# Antibody mutations at a surface of thiamine diphosphokinase

The antibody Fv studied here covers a helical face of thiamine diphosphokinase from Fusobacteriaceae, along with neighbouring strands and loops. This surface mixes aromatic and aliphatic side chains with polar and charged groups. All structures are predicted, and every binding outcome is computed from them rather than measured.

Target sequence: MMTKAFIFLNGDFPDCKDFYSNLNINTEHLFCADGGAKKALELNYIPKEVWGDFDSLDQISLDLLKSNNVTIKKFNKDKDFTDGELLISYVTSLNYDEIYIIGGLGGRIDHMLTNINLIFKYKNIIFIDRSEKLFLVTSNFILKNNLNKRISFIPFSDTIENLTLEGFFYPLKNHTLKRGDSTCLSNIITSEEAFISFSSGKLLGALSLD

Starting Fv: VH: QVQLQESGAELVRPGASVKLSCKASGYTFILYLMNWVKQRPGQGLEWIGNIFPALGETNYNQKFKDKATLTVDKSSNTAYIQLSSPTSEDSAVYYCTRQSSFDDYWGQGTTLTVSA VL: DIQLTQSPALMSASPGEKVTMTCSASSSVNNMYWYQQKPRSSPKPWIYLTSNLDSGVPARFSGSGSGTSYSLTISSMEAEDAATYYCQQRSLGRMTFGGGTKLELK

A model of the two together, with the target as the first chain:
């Protein structure tokens, strides 16, 4: 049984209701920052917990959270960490198998880049929006049930050593991928189970959802 | 690297409150749950509870809810467990541990002896 | 909370023998963790996420299982493997431990 958590941060949220229904969000495992809580309520989701200082959350939303006995964790904005990282670190400490983060991509590029780097610190977090899914590619990784989807492999270390891609339109065997190389952008998954392996490095997967 | 340094062995009388400590280093203390685990002599491991240092929020094993109080001092990166009204049943080694799906760090353990 | 039952509670093995011990959960878990503990020592992380060996753990150890049934196997017993082994689940921020399997050198 796969345990999944969902985090709504403060960024941009897909408009499409099918996006949310296709995630099969279990609201007993939904954690929200301030802005994410507003979005959750708009979708008729009652989150498990809401975190923040609540200066920017409207009174209607706050009243709804309180009337539904949502756990509210308030903290001051003069902390050393962003609200997003504090929430992510807490949820990862709960040992979910996967943690999906919505509202963490888009908006300011500097915030998005900061968030993406957390993938290498909190290894089971997955950023997702309408267009793509970003995740850590471990040194022996299997992609299942993604036939014909576009995927990019992006180095976040100086090199990725002995990169092998099997089940892709552009396969590789024991390739050295260097930071800045575009060699692994826009590949296509050609097998129901596609395999990735490498011996060292930090590798980001960017799976297209369109 | 990550280290969890626990306080030294304690000998207390029944009923005298006791507070054990766990000093963390090598990581950002406030971002990770700290767990406490009890092991009586010759017996297995029991989870007592945890605390999230950034907020002081706690979760307890129901068995220990009226026995143990978990706190932190964020300025010294130290977690504490306080045991109320100790009895001989509380004589054990107490471990602090930081765990996630991928991480697993333990203190060396603190031996508590409760004797008349 | 999920209860873990380890079997057997006590076992012996001669050098070179294959050893298998089990951990049964009261309800389904996704992953199991294993610890090795020797006398006068703290528990040592041994296997994480069901099948991954922790740093320094000999390749003769393996872990497997799913759902409610998990196991730890030593392909060929060595004297240093005599210890007590505990299984642990840590889902959703709550931990439970099995009662332990004490493995003795025969």
């Amino acid at each position: 049984m796969m345990t999944k958590a969902f985090i709504f941060l403060n960024g941009d949220f897909p408009d499409c209701k099918d996006f949310y229904s296709n995630l099969n969000i279990n609201t007993e495992h939904l954690f929200c920052a301030d802005g994410g809580a507003k979005k959750a309520l708009e979708l008729n989701y009652i989150p498990k917990e809401v975190w923040g200082d609540f200066d920017s959350l409207d009174q209607i939303s706050l009243d709804l959270l309180k009337s539904n006995n949502v756990t509210i964790k308030k903290f001051n904005k003069d902390k050393d960490f962003t609200d997003g990282e504090l929430l992510i670190s807490y949820v990862t400490s709960l040992n979910y198998d996967e943690i999906y983060i919505i509202g963490g991509l888009g908006g300011r590029i500097d915030h998005m880049l900061t968030n993406i780097n957390l993938i290498f610190k909190y290894k089971n977090i997955i950023f997702i929006d309408r267009s793509e899914k970003l995740f850590l590619v471990t040194s022996n990784f299997i992609l299942k049930n993604n036939l014909n989807k576009r995927i990019s492999f992006i180095p976040f270390s100086d090199t990725i050593e002995n990169l092998t891609l099997e089940g892709f339109f552009y396969p590789l065997k024991n390739h050295t991928l260097k930071r800045g190389d575009s060699t692994c952008l826009s590949n296509i998954i050609t097998s129901e189970e596609a395999f990735i392996s490498f011996s060292s490095g930090k590798l980001l997967g960017a799976l297209s959802l369109d | 690297q990550v280290q969890l340094q626990e306080s030294g062995a304690e000998l207390v009388r029944p009923g005298a409150s006791v507070k054990l400590s766990c000093k963390a280093s090598g990581y950002t203390f406030i971002l990770y749950l700290m767990n406490w685990v009890k092991q009586r002599p010759g017996q297995g491991l029991e989870w007592i509870g945890n605390i999230f240092p950034a907020l002081g929020e706690t979760n307890y094993n129901q068995k220990f809810k009226d026995k143990a109080t978990l706190t932190v001092d964020k300025s010294s990166n130290t977690a504490y467990i306080q045991l109320s009204s100790p009895t001989s049943e509380d004589s054990a080694v107490y471990y602090c541990t930081r765990q996630s799906s991928f991480d697993d760090y333990w203190g060396q353990g603190t031996t508590l002896t409760v004797s008349a | 909370d999920i209860q873990l039952t380890q079997s057997p509670a006590l076992m012996s093995a001669s050098p070179g023998e294959k050893v298998t011990m089990t951990c049964s959960a009261s309800s389904s878990v996704n992953n199991m963790y294993w610890y090795q503990q020797k006398p006068r020592s703290s528990p040592k992380p041994w296997i994480y996420l069901t099948s991954n060996l922790d740093s320094g753990v000999p390749a003769r150890f393996s872990g497997s299982g799913s759902g409610t049934s998990y196991s730890l196997t030593i392909s060929s017993m060595e004297a240093e493997d005599a210890a007590t082994y505990y299984c642990q689940q840590r889902s959703l921020g709550r931990m439970t431990f099995g009662g332990g399997t004490k493995l003795e050198l025969k």

Numbering is sequential along each chain. Binder residues are marked heavy or light, and all others belong to the target. Each mutant is built on and compared with the template, the best design so far.

## Heavy p.Phe52His

Heavy p.Phe52His is probably a much worse binder, by prediction. In CDR-H2, heavy Phe52 rests against Trp51, Leu86 and Tyr90, whereas the mutant cannot be placed reliably on the target. A smaller, more polar ring likely suits this hydrophobic patch poorly.

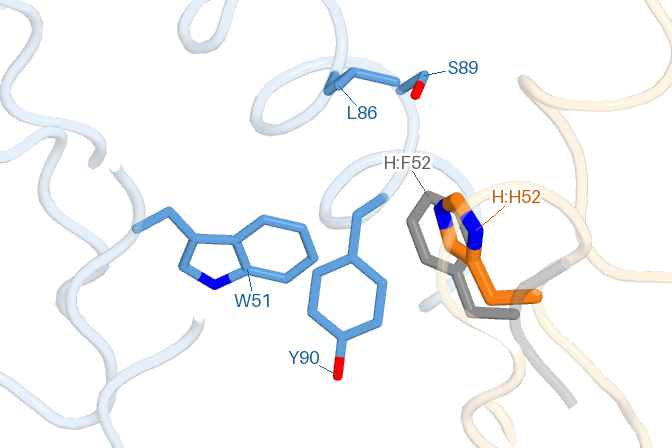
Heavy p.Phe52His beside Trp51, Leu86, Ser89 and Tyr90, with the old side chain gray, the new one orange and target residues blue. Each close-up shows one of several predicted models, with close polar atoms joined by dashes; the text follows the consensus of the predictions, so the two can differ.

## Heavy p.Phe52Met

Introducing heavy p.Phe52Met decreases predicted affinity. Methionine reaches the same partners and heavy Ala54 gains Leu86, but heavy Phe102 loses Asn124. Together, the substitutions at this position suggest that both hydrophobicity and a flat, rigid ring matter.

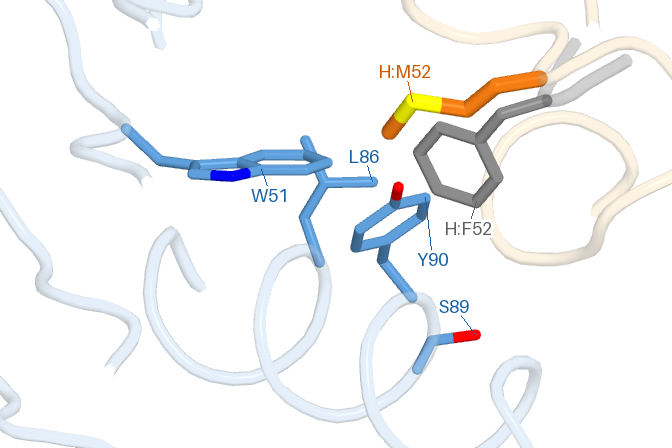
Heavy p.Phe52Met with Trp51, Leu86, Ser89 and Tyr90.

## Heavy p.Ile30Val

The binder is changed by heavy p.Ile30Val, and modelled binding is enhanced. This CDR-H1 residue lies against Phe81 with or without its extra carbon, so the contacts do not explain the gain. The mutant becomes the template.

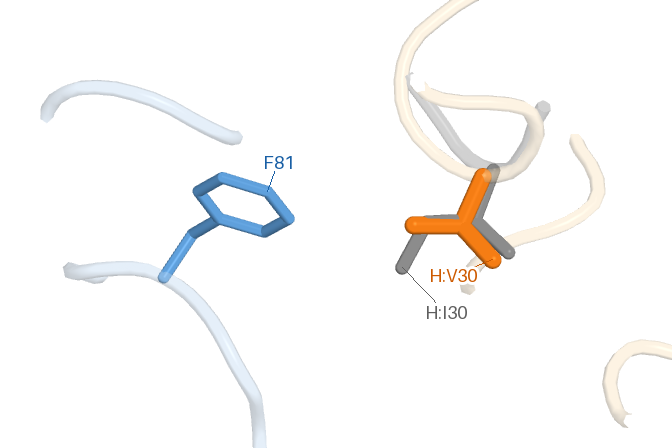
Heavy p.Ile30Val next to Phe81.

## Heavy p.Tyr32Trp

Given heavy p.Tyr32Trp, binding is expected to diminish. Tryptophan keeps the CDR-H1 contact with Tyr122. However, hydrogen bonds from light Asn30 to Thr3 and light Asn31 to Asp97 disappear, and light Leu92 leaves His29. The larger ring may shift how the whole Fv sits.

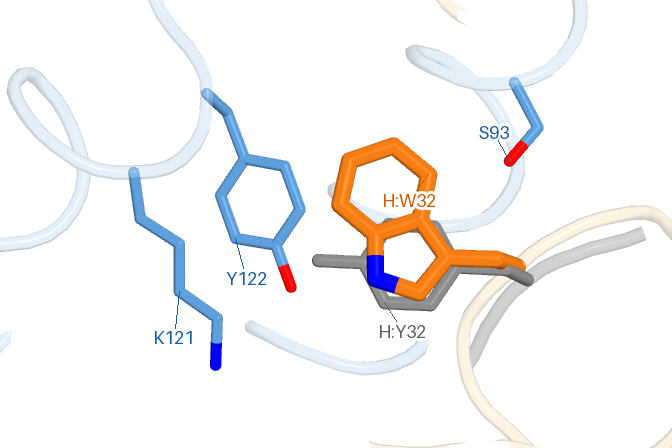
Heavy p.Tyr32Trp with Ser93, Lys121 and Tyr122.

## Heavy p.Tyr32Asn

Heavy p.Tyr32Asn is predicted to be a worse binder. Asparagine gives up Tyr122 and finds no stable partner. Heavy Leu31 also loses Leu86 and its backbone hydrogen bond to Ser89, while heavy Phe102 loses Asn124. Tyrosine seems to offer enough reach without tryptophan's bulk.

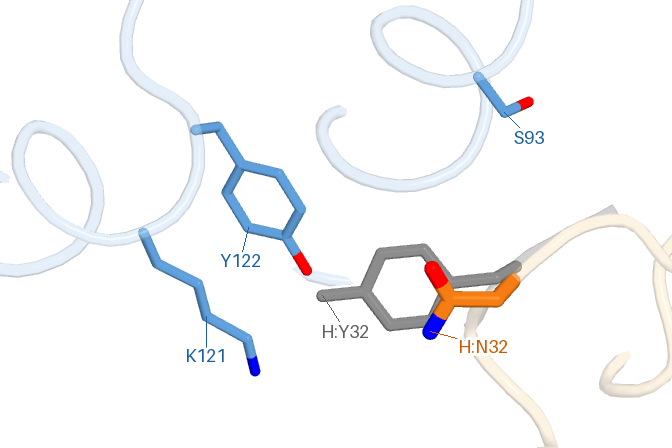
Heavy p.Tyr32Asn with Ser93, Lys121 and Tyr122.

## Heavy p.Leu55Ile, heavy p.Ser101Asn and light p.Ser91Leu

Introducing heavy p.Leu55Ile, heavy p.Ser101Asn and light p.Ser91Leu increases predicted affinity. Heavy Ile55 in CDR-H2 retains Trp51, Lys73 and Phe75. In CDR-H3, heavy Asn101 keeps the backbone hydrogen bond to Asn95, now packs against that residue, and adds a hydrogen bond to the Tyr96 backbone. Light Leu91 in CDR-L3 only grazes Thr3 and Leu94, and light Leu92 loses His29.

The longer amide plausibly suits the polar loop, but no single mutation can be credited. All three enter the template.

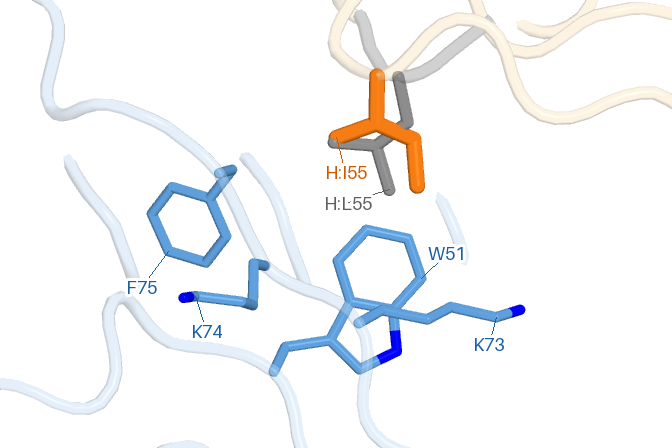
Heavy p.Leu55Ile with Trp51, Lys73, Lys74 and Phe75.

## Heavy p.Leu31Ile

The binder is changed by heavy p.Leu31Ile, and the predicted result is impairment. From CDR-H1, leucine spans Phe81, Glu85, Leu86 and Ser89. Isoleucine keeps only Phe81 and the backbone hydrogen bond to Ser89, and heavy Phe102 loses Asn124. Branching closer to the backbone probably fits the helix less well.

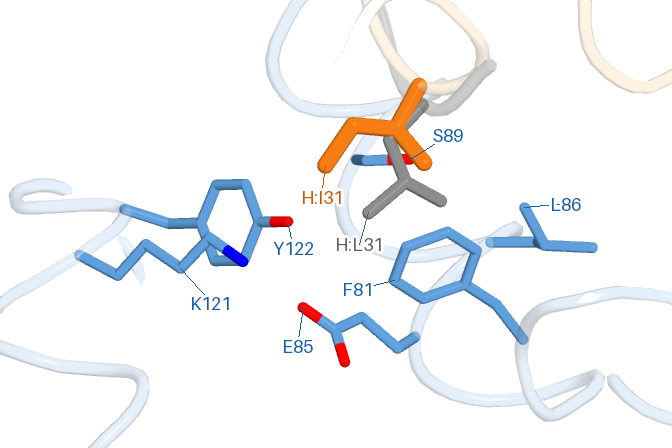
Heavy p.Leu31Ile with Phe81, Glu85, Leu86 and Ser89.

## Heavy p.Leu33Lys

Given heavy p.Leu33Lys, binding is expected to improve. Leucine at this CDR-H1 site only packs against Ser93. Lysine also hydrogen-bonds to it and extends to Tyr90, which heavy Glu57 now engages through packing and a hydrogen bond. Packing is lost between heavy Ile55 and Phe75, heavy Glu57 and Lys73, and heavy Asn101 and Asn95.

A long carbon chain with a donor at its tip appears to suit the neighbouring ring and hydroxyl. The mutation is carried forward.

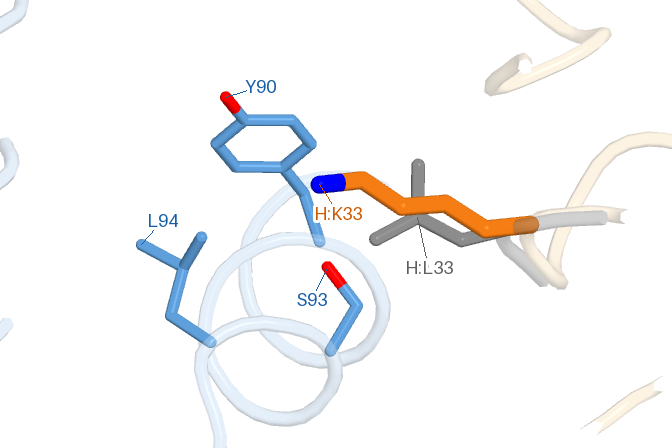
Heavy p.Leu33Lys with Tyr90, Ser93 and Leu94.

## Heavy p.Ala54Leu

Heavy p.Ala54Leu is modelled as a much worse binder. Alanine in CDR-H2 hardly reaches Leu86. Leucine packs against it, but heavy Phe52 loses that same partner. Heavy Lys33 also loses its hydrogen bond to Ser93, and heavy Glu57 its packing on Tyr90. The added bulk probably displaces better-placed neighbours.

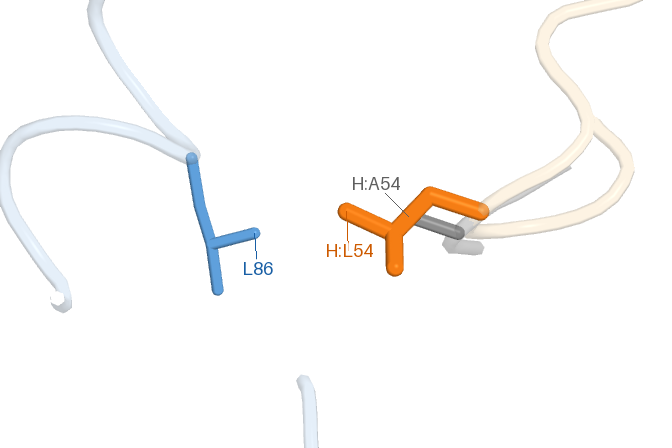
Heavy p.Ala54Leu next to Leu86.

## Heavy p.Leu31Asn

Introducing heavy p.Leu31Asn sharply decreases predicted affinity. Asparagine hydrogen-bonds to Glu85 and still touches Ser89, but gives up Phe81, Leu86 and the backbone bond to Ser89. Heavy Tyr32 gains Lys121, while heavy Lys33 loses its bond to Ser93. As with isoleucine, the site seems to need leucine's broad nonpolar coverage, which a new polar contact does not replace.

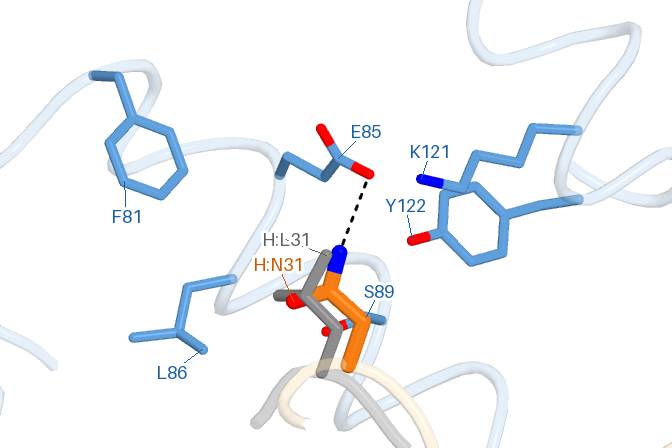
Heavy p.Leu31Asn with Phe81, Glu85, Leu86 and Ser89.

## Heavy p.Ile55Ala

The binder is changed by heavy p.Ile55Ala, and computed binding is impaired. Alanine keeps Trp51 and adds Phe75. Heavy Phe52 gains Phe75 and Ser89, and heavy Ala54 forms a backbone hydrogen bond with Asn76. However, heavy Leu31 loses Glu85 and Leu86, and heavy Tyr32 loses Tyr122. The smaller side chain may let CDR-H2 settle closer at the expense of CDR-H1.

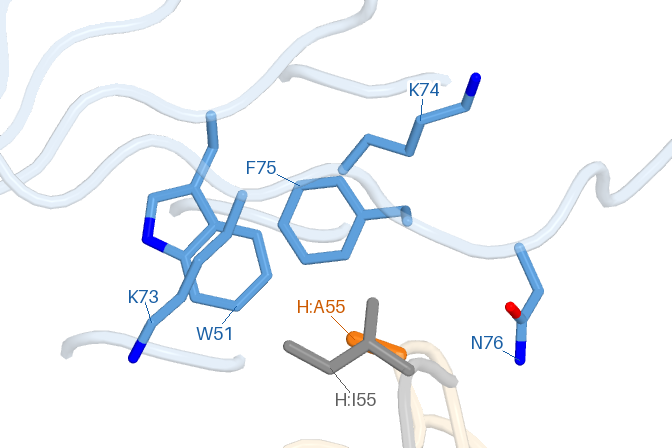
Heavy p.Ile55Ala with Trp51, Lys73, Phe75 and Asn76.

## Heavy p.Phe52Met, heavy p.Glu57Tyr and light p.Ser28Trp

Given heavy p.Phe52Met, heavy p.Glu57Tyr and light p.Ser28Trp, binding is expected to be greatly diminished. No dependable pose emerges. In the template, heavy Glu57 in CDR-H2 forms a salt bridge with Lys73, which neutral tyrosine cannot make, and light Ser28 in CDR-L1 just brushes Met1. The methionine is unfavourable alone on an earlier template, but each mutation's share here is unknown.

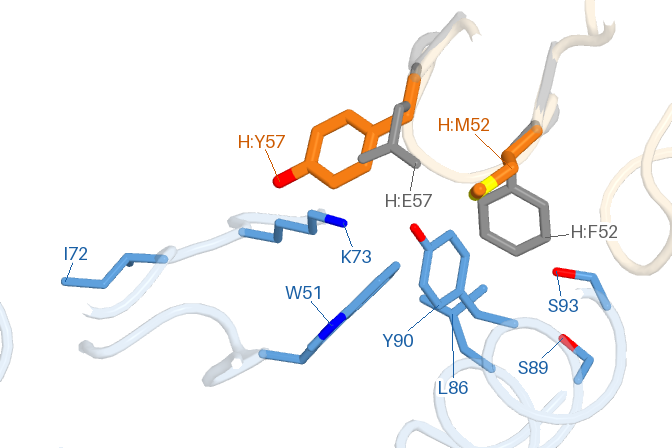
Heavy p.Phe52Met and p.Glu57Tyr, laid onto the template's pose, with Trp51, Lys73, Leu86 and Tyr90.

## Light p.Leu91Gln

Light p.Leu91Gln is probably a neutral change in predicted binding. Both side chains only skim Thr3 and Leu94, which may explain why polarity matters little here. The template keeps leucine.

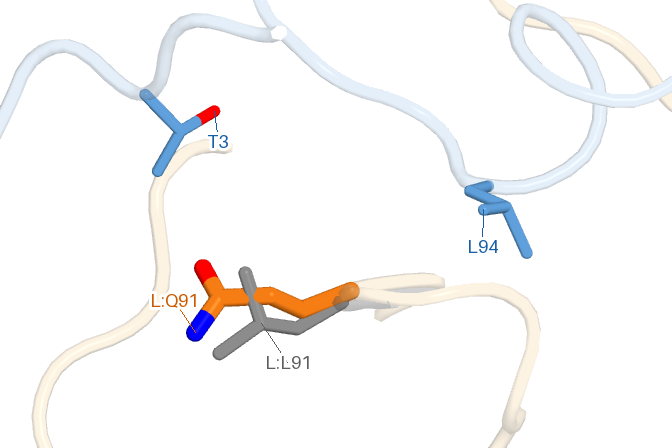
Light p.Leu91Gln near Thr3 and Leu94.

## Light p.Asn30Thr, p.Arg90Lys and p.Leu92Asn

Introducing light p.Asn30Thr, p.Arg90Lys and p.Leu92Asn greatly decreases predicted affinity. In CDR-L1, light Asn30 hydrogen-bonds to Thr3, Asp97 and the Asn95 backbone, whereas threonine merely packs on Asp97. In CDR-L3, light Lys90 retains Asn95, and light Asn92 keeps the backbone bond with Leu94 but loses Tyr96. Heavy Asp103 gains a salt bridge with Lys123. The lost hydrogen bonds and packing plausibly outweigh it, though the mutations are not tested separately.

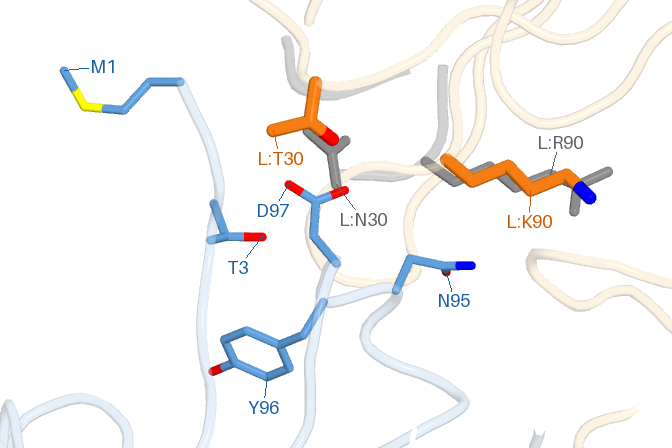
Light p.Asn30Thr and p.Arg90Lys with Thr3, Asn95, Tyr96 and Asp97.

## Heavy p.Thr28Val, heavy p.Glu57Trp and light p.Leu91Ser

The binder is changed by heavy p.Thr28Val, heavy p.Glu57Trp and light p.Leu91Ser, and severe impairment is predicted. The mutant's placement is too uncertain to assign contacts. In the template, heavy Thr28 in CDR-H1 touches Phe81, and light Leu91 is peripheral. Losing the link from heavy Glu57 to Lys73 is again a plausible cause, but is not isolated.

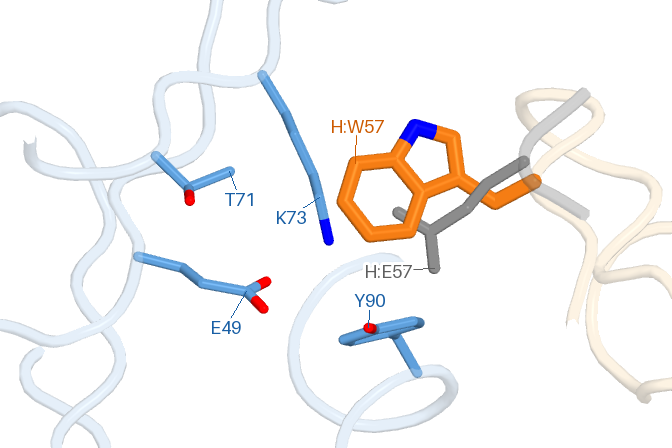
Heavy p.Glu57Trp with Glu49, Thr71, Lys73 and Tyr90.

## The best design

The best design carries heavy p.Ile30Val, p.Leu33Lys, p.Leu55Ile and p.Ser101Asn, with light p.Ser91Leu. It is predicted to bind far better than the starting Fv, and its interface is modelled with confidence.

Its sequence: VH: QVQLQESGAELVRPGASVKLSCKASGYTFVLYKMNWVKQRPGQGLEWIGNIFPAIGETNYNQKFKDKATLTVDKSSNTAYIQLSSPTSEDSAVYYCTRQSNFDDYWGQGTTLTVSA VL: DIQLTQSPALMSASPGEKVTMTCSASSSVNNMYWYQQKPRSSPKPWIYLTSNLDSGVPARFSGSGSGTSYSLTISSMEAEDAATYYCQQRLLGRMTFGGGTKLELK

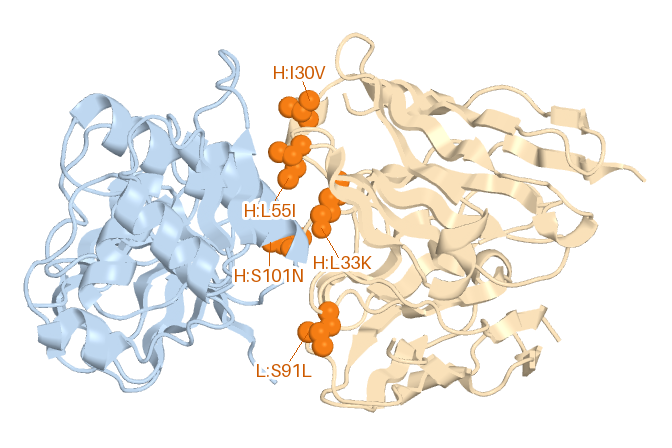
The whole complex, with the target pale blue, the binder pale orange and side chains that differ from the start as orange spheres.

## What the predictions favour

On the hydrophobic surface, the predictions favour closely matched shapes: heavy Phe52 against Trp51, Leu86 and Tyr90, heavy Leu31 across Phe81 and the helix, and heavy Tyr32 against Tyr122. They prefer valine to isoleucine at heavy 30, a small residue at heavy 54, and isoleucine to alanine at heavy 55.

At the polar sites, they favour heavy Lys33, which both packs and hydrogen-bonds at Ser93. With support only from combined mutants, they also favour heavy Glu57 facing Lys73 and Tyr90, asparagines at heavy 101 and light 30 along the Asn95 to Asp97 loop, and light Leu92 against Tyr96. Light 91 tolerates leucine or glutamine.

The changes to avoid are polar replacements at heavy 31 and 52, extra bulk at heavy 32 and 54, and shortening at heavy 32 and 55. In these models, a new contact is a poor trade when it displaces those already holding the interface together.